Interviewer: The target is an SRPBCC family protein from Actinomycetota: MADVRVSKHYELPAQKMWDRIGDPSKLSEWHPAIEKTEMLDDGKRRINTVVGGALVSETILEQADRHHTFRIDDSPLPVGNLVATIRVRDEGEDACSVEWEATFEPVGVPAHEAVDLNRGFFQAGLDAL

The starting nanobody is: DVQLQASGGGSVQAGGSLRLSCVASQNPPLMPAIGWYRQVPGSQRERVALILFGIIEYAGSVEGRFTISRDNAKNSIYLQMNNLKPEDSAVYYCRAYNYGLYWGQGTQVTVSS

Computed backbone of the complex, before any changes:
Amino acid sequence: MADVRVSKHYELPAQKMWDRIGDPSKLSEWHPAIEKTEMLDDGKRRINTVVGGALVSETILEQADRHHTFRIDDSPLPVGNLVATIRVRDEGEDACSVEWEATFEPVGVPAHEAVDLNRGFFQAGLDAL
Amino acid sequence: DVQLQASGGGSVQAGGSLRLSCVASQNPPLMPAIGWYRQVPGSQRERVALILFGIIEYAGSVEGRFTISRDNAKNSIYLQMNNLKPEDSAVYYCRAYNYGLYWGQGTQVTVSS
């Protein structure tokens, strides 16, 4: 069992940030590694096409005010049982932070390598917001 | 049995440049995550550069000096190393993070002051 967490502070209201990232179908609109996002099963599943053409399939486990949680069902990365939560935290009238965290089992690689891959994916997304 | 072959190493004076290449030995795989690593004898391998779904990351010690790139048509990954320093001397390896991962033979880079 390994885990990863990244966070970043932003100078805009939490609700404005949640409007940008809270809709699961909009991942490709803001994450630089995602070329296309498709929603399936009446919005309960998500298929992302990453840069390079590989597919990542996900199931929504929880969708709440200012956070949601996905399980990765199929991924080209060396991880299993990956569950990730992205959350927007209110930090005042014109400020917020976004936290993206996951737990997973490394598959076929040392744990620190799998952690570094997932940290890079999360950090790149937060840096593009 | 797929192997990644790193090449392009050599000796260069400090401040010089080298370009490393990494080519798959068989059918070109879609490799969502691939990187360059280096190792000095007696030390652990360290990651130098990574392409993760088109996102590029560098170790702090090489940022601004090294550039990783991919040519999918040639099934090749490159590491352009500029402004080389003696501490960059190492054996350089490429590694992919998908099914069938392995370390190929490395290529020696030696930077003299």

Designer: Every structure and binding effect here comes from computation rather than measurement.

Interviewer: Numbering each chain sequentially, binder Phe53 in CDR2 rests against target Ala33, Val50, Pro76, Leu77 and Phe121. With F53L, would binding get stronger?

Designer: No, it is predicted to weaken, so the starting design remains the template. The mutant has no reliable pose. Leucine may fit this hydrophobic patch less well, though that doesn't establish a need for a ring.

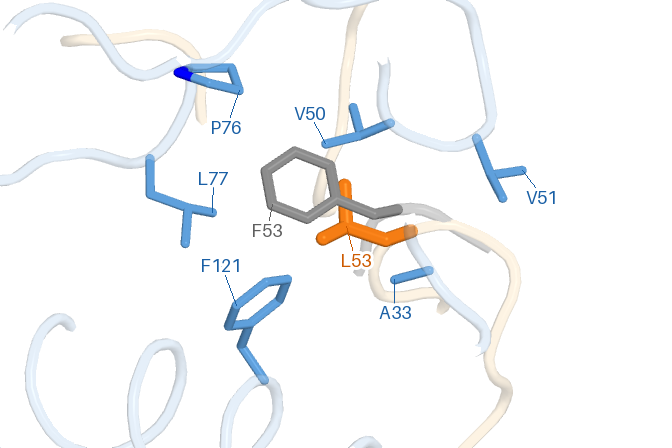
F53L beside target Ala33, Val50, Pro76, Leu77 and Phe121, with the old side chain gray, the new one orange and target residues blue. Throughout, dashed lines are the polar contacts of just the one model drawn; the discussion ignores those that don't recur across predictions.

Interviewer: Binder Leu50 in CDR2 contacts target Leu117. Could L50I weaken the interaction?

Designer: Unlikely; predicted binding is far stronger, and this becomes the template. Ile50 only grazes Leu117, but binder Tyr99 gains a backbone-to-backbone hydrogen bond with target Pro76. The local contact doesn't explain the gain; perhaps the different branching lets the binder settle better.

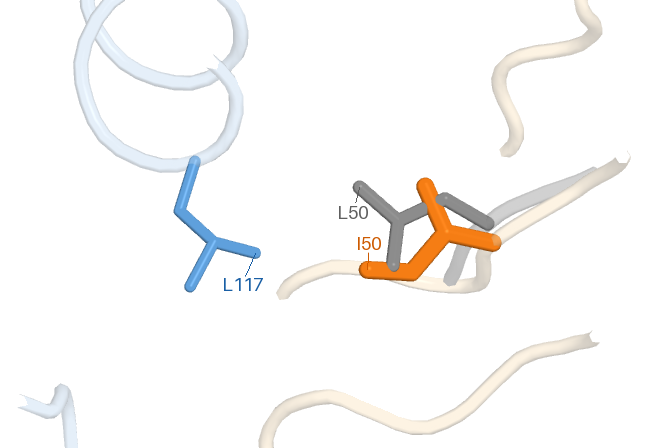
L50I beside target Leu117.

Interviewer: Binder Gly54 in CDR2 just brushes target Val51. Is G54H something I'd regret ordering?

Designer: Probably; modelled binding gets much worse, with no dependable placement. The loop may lack room for a side chain, or need a backbone shape that glycine adopts easily.

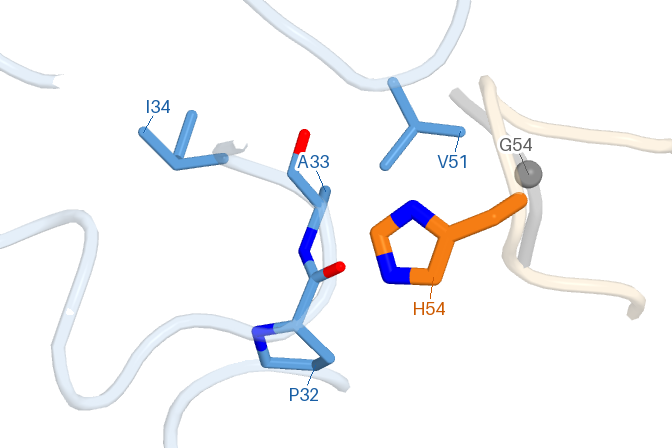
G54H laid onto the earlier pose, near target Pro32, Ala33, Ile34 and Val51.

Interviewer: Besides its backbone bond, binder Tyr99 in CDR3 lies against target Ser75 and Pro76. Would Y99R strengthen binding?

Designer: No, on this template it is predicted to weaken greatly, and the pose is uncertain. In these surroundings, flexible arginine may not make up for the ring's packing.

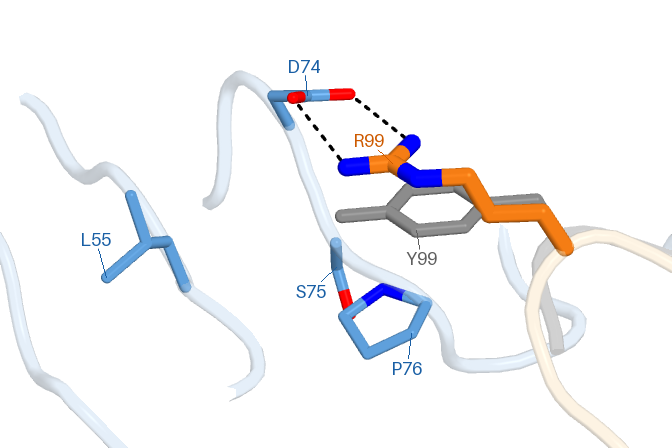
Y99R near target Leu55, Asp74, Ser75 and Pro76.

Interviewer: N98A+Y99M replaces that tyrosine and its CDR3 neighbour Asn98, which skims target Pro76. Could it weaken the interaction?

Designer: Yes, a large loss is predicted. Neither new residue keeps a lasting contact with the target. Losing the hold on target Ser75 and Pro76 is a plausible cause, but the edits can't be separated.

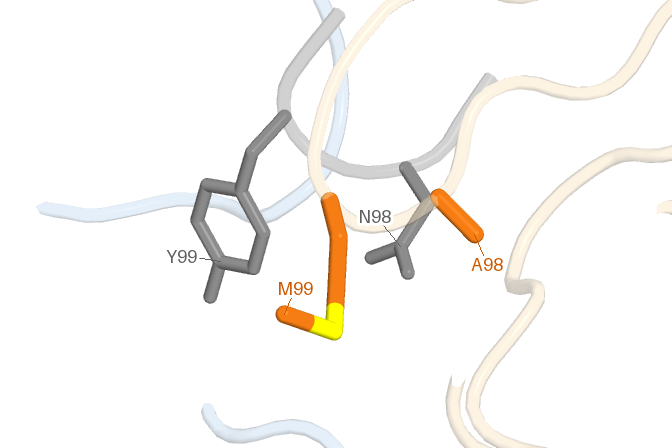
N98A+Y99M, with the old binder laid onto the new pose.

Interviewer: In the binder's CDR2, Leu52 contacts target Leu117, Gly120 and Phe121, Phe53 covers its hydrophobic patch, and Glu57 grazes target Gly120. Would I regret ordering L52F+F53I+E57M?

Designer: No, predicted binding improves greatly, making this the template. Phe52 spans target Leu77 and Leu117, Ile53 keeps target Ala33, Val50 and Phe121, and Met57 reaches Leu117. Binder Pro32 also picks up Leu77. In the framework, Tyr37 gains a hydrogen bond to target Glu113 and Arg47 a salt bridge to target Asp116, while binder Tyr97 loses its Glu113 hydrogen bond and Leu117 contact. Better burial of the target's leucines may help, but no single edit can take the credit.

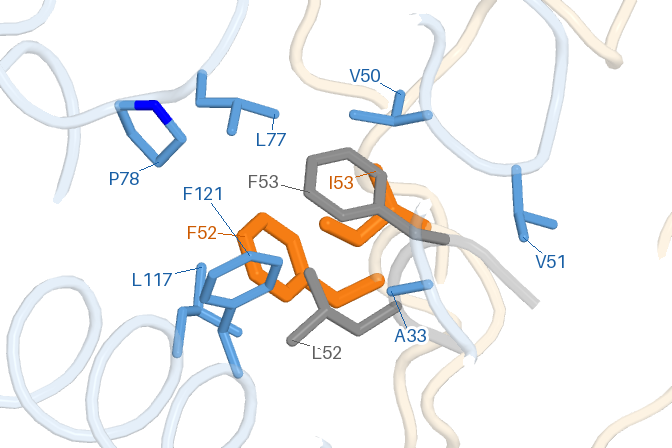
L52F+F53I among target Ala33, Val50, Leu77, Leu117 and Phe121.

Interviewer: Binder Leu30 in CDR1 sits against target Gly53, and binder Phe52 spans those leucines. Would L30H+F52L bind more strongly?

Designer: No, it is expected to bind far more weakly, and no clear pose emerges. Removing the bridging ring could be responsible, as could the more polar histidine.

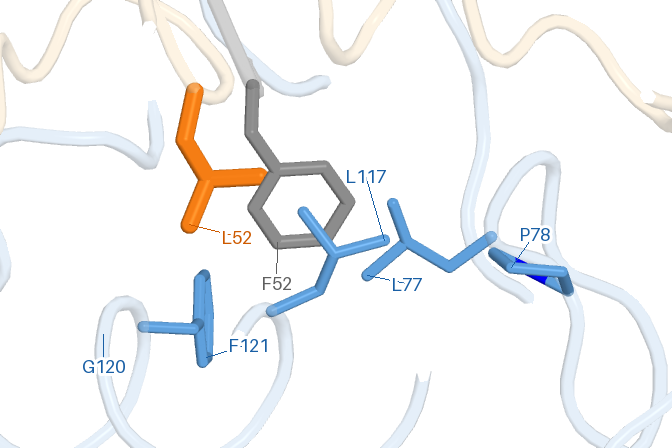
F52L near target Leu77, Pro78, Leu117, Gly120 and Phe121.

Interviewer: Binder Gly54 still lightly touches target Val51. Could G54A weaken the interaction?

Designer: Yes, the prediction is far weaker, without a trustworthy pose. Since a methyl group fails as histidine does, this spot probably needs glycine's smallness or backbone freedom.

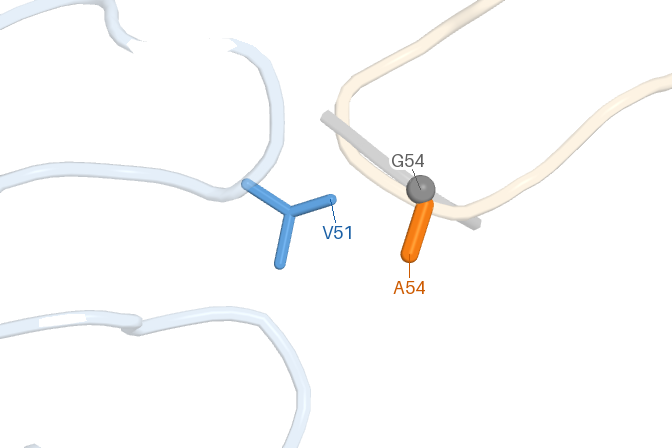
G54A beside target Val51.

Interviewer: L30A trims the binder leucine lying against target Gly53. Would I regret that order?

Designer: Not really; predicted binding is about the same, and the template keeps Leu30. Ala30 meets target Ala54 instead, which suggests that bulk matters little here.

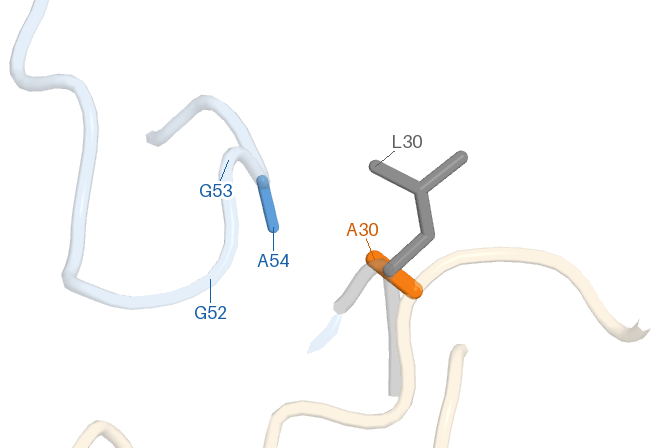
L30A near target Gly52, Gly53 and Ala54.

Interviewer: Binder Ile53 and Ile55 share target Ala33 and Phe121, and reach Val50 and Ala124 respectively. Binder Tyr99 holds target Ser75 and Pro76 and now hydrogen-bonds to Asp74. Would I53S+I55T+Y99L strengthen binding?

Designer: No, modelled binding falls sharply, and the mutant can't be placed reliably. Small polar side chains probably cover the hydrophobic patch poorly, and leucine lacks tyrosine's hydroxyl, but each edit's share is unknown.

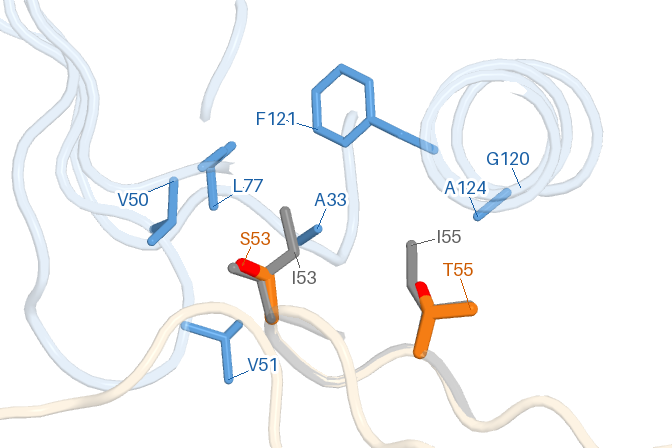
I53S+I55T laid onto the earlier pose, near target Ala33, Val50, Phe121 and Ala124.

Interviewer: Binder Pro32 in CDR1 nestles against target Pro76 and Leu77. Could P32V weaken the interaction?

Designer: Unlikely; it is predicted to stay similar, and the template is unchanged. Valine keeps those contacts, presumably because it is also compact and nonpolar, although binder Tyr99 loses its hydrogen bond to target Asp74.

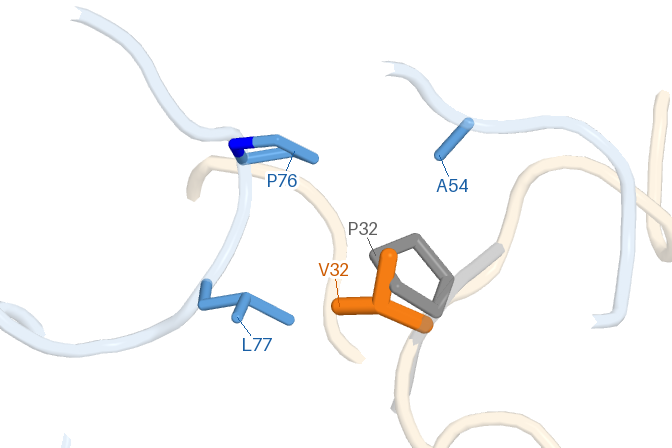
P32V near target Ala54, Pro76 and Leu77.

Interviewer: Binder Met57 touches target Leu117, and Arg95 in CDR3 forms a salt bridge with target Glu113. Is M57V+R95N an order I'd regret?

Designer: Probably; computed binding is much worse, and the pose is unresolved. Asparagine can't supply the positive charge, and valine may be too short to reach Leu117. Either could explain it.

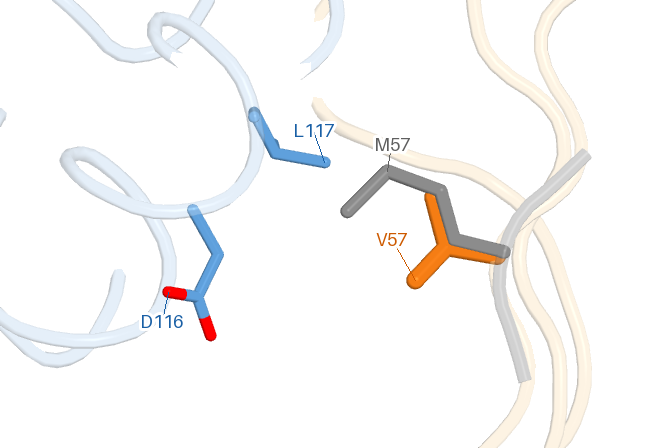
M57V laid onto the earlier pose, beside target Asp116 and Leu117.

Interviewer: Y99F removes only the hydroxyl from the binder tyrosine contacting target Asp74, Ser75 and Pro76. Would binding get stronger?

Designer: No, it is predicted to weaken greatly. The binder shifts, leaving Phe99 without stable contact. Binder Pro32 loses target Leu77, and binder Tyr97 loses target Gly108 and its hydrogen bond to the Val107 backbone. A polar tip may help position CDR3, though the Asp74 bond alone doesn't explain this, since P32V loses it at little cost.

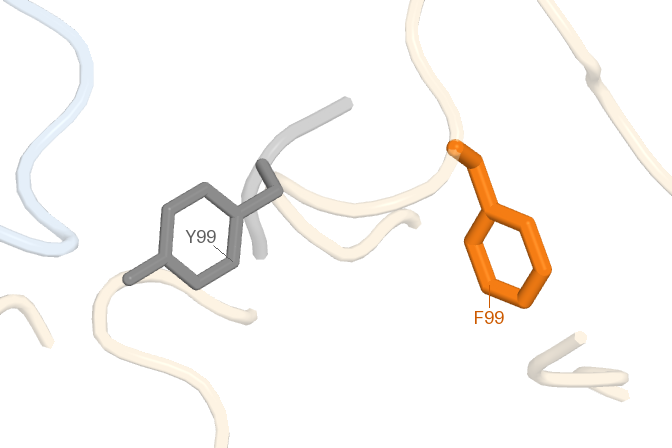
Y99F, with the old binder laid onto the new pose.

Interviewer: P32V+Y99R changes the binder proline on target Pro76 and Leu77 along with that same tyrosine. Could it weaken the interaction?

Designer: Unlikely; predicted binding improves, and this becomes the template. Val32 keeps proline's contacts. Arg99 forms a salt bridge with target Asp74, hydrogen-bonds to the Ser75 backbone, and retains the packing and backbone bond with Pro76. Binder Leu101 gains contact with target Val109.

The charge pairing plausibly helps, since P32V alone changes little. But Y99R alone fares badly on the earlier template, so arginine may depend on Val32, the remodelled CDR2, or both.

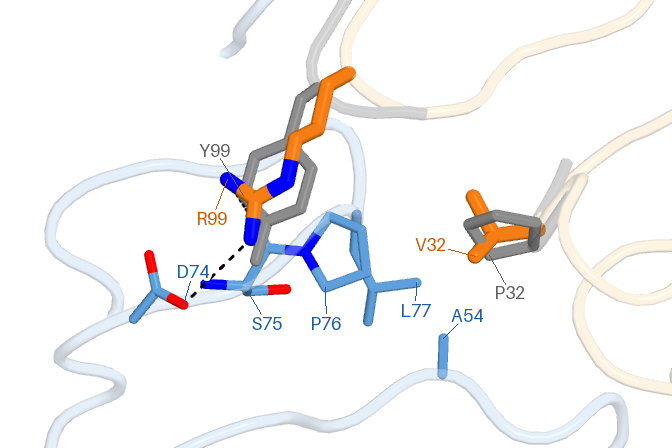
P32V+Y99R near target Ala54, Asp74, Ser75, Pro76 and Leu77.

Interviewer: Binder Tyr97 in CDR3 lies among target Leu77, Pro78, Gly108 and Val109, and hydrogen-bonds to the Val107 backbone. Would I regret Y97N?

Designer: Probably; expected binding is far worse. Asn97 merely brushes Val109, and binder Arg99 loses its bond to target Ser75. Asparagine seems too small to bridge these target loops.

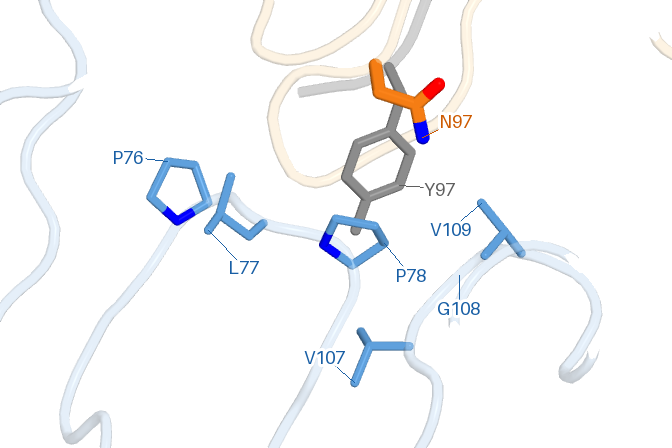
Y97N among target Leu77, Pro78, Val107, Gly108 and Val109.

Interviewer: Which design comes out best overall?

Designer: The one carrying P32V+L50I+L52F+F53I+E57M+Y99R, with a confidently modelled interface and far better predicted binding than the start: DVQLQASGGGSVQAGGSLRLSCVASQNPPLMVAIGWYRQVPGSQRERVAIIFIGIIMYAGSVEGRFTISRDNAKNSIYLQMNNLKPEDSAVYYCRAYNRGLYWGQGTQVTVSS

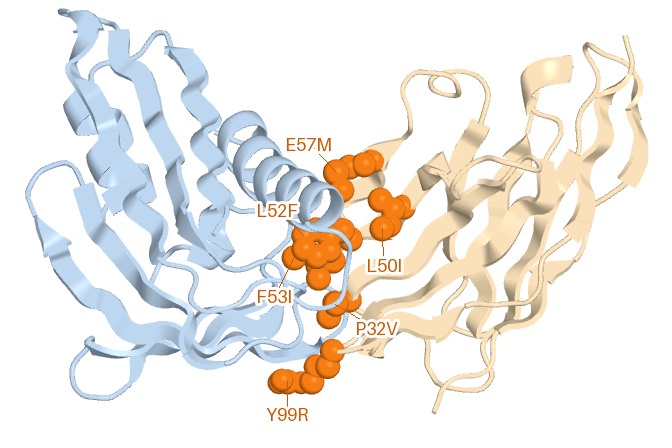
The final complex, with the target pale blue, the binder pale orange and side chains that differ from the start as orange spheres.

Interviewer: What does this target want from a binder?

Designer: The predictions favor a hydrophobic CDR2, with Ile50, Phe52 and Met57 around target Leu117, and Ile53 and Ile55 over target Ala33 and Phe121. They favor polar partners for the target's acids: binder Tyr37 and Arg95 for Glu113, and binder Arg47 for Asp116.

The target's loops suit a large ring like binder Tyr97, a compact nonpolar residue at binder position 32, and a long, polar-tipped one at 99: tyrosine, or arginine alongside Val32 and the remodelled CDR2. Binder position 30 tolerates alanine.

The predictions argue against replacing binder Gly54, putting leucine at 53, shrinking Tyr97, or making position 99 nonpolar. With less certainty, because those edits come in combinations, they also discourage polar residues at 53 and 55 and giving up Phe52, Met57 or Arg95.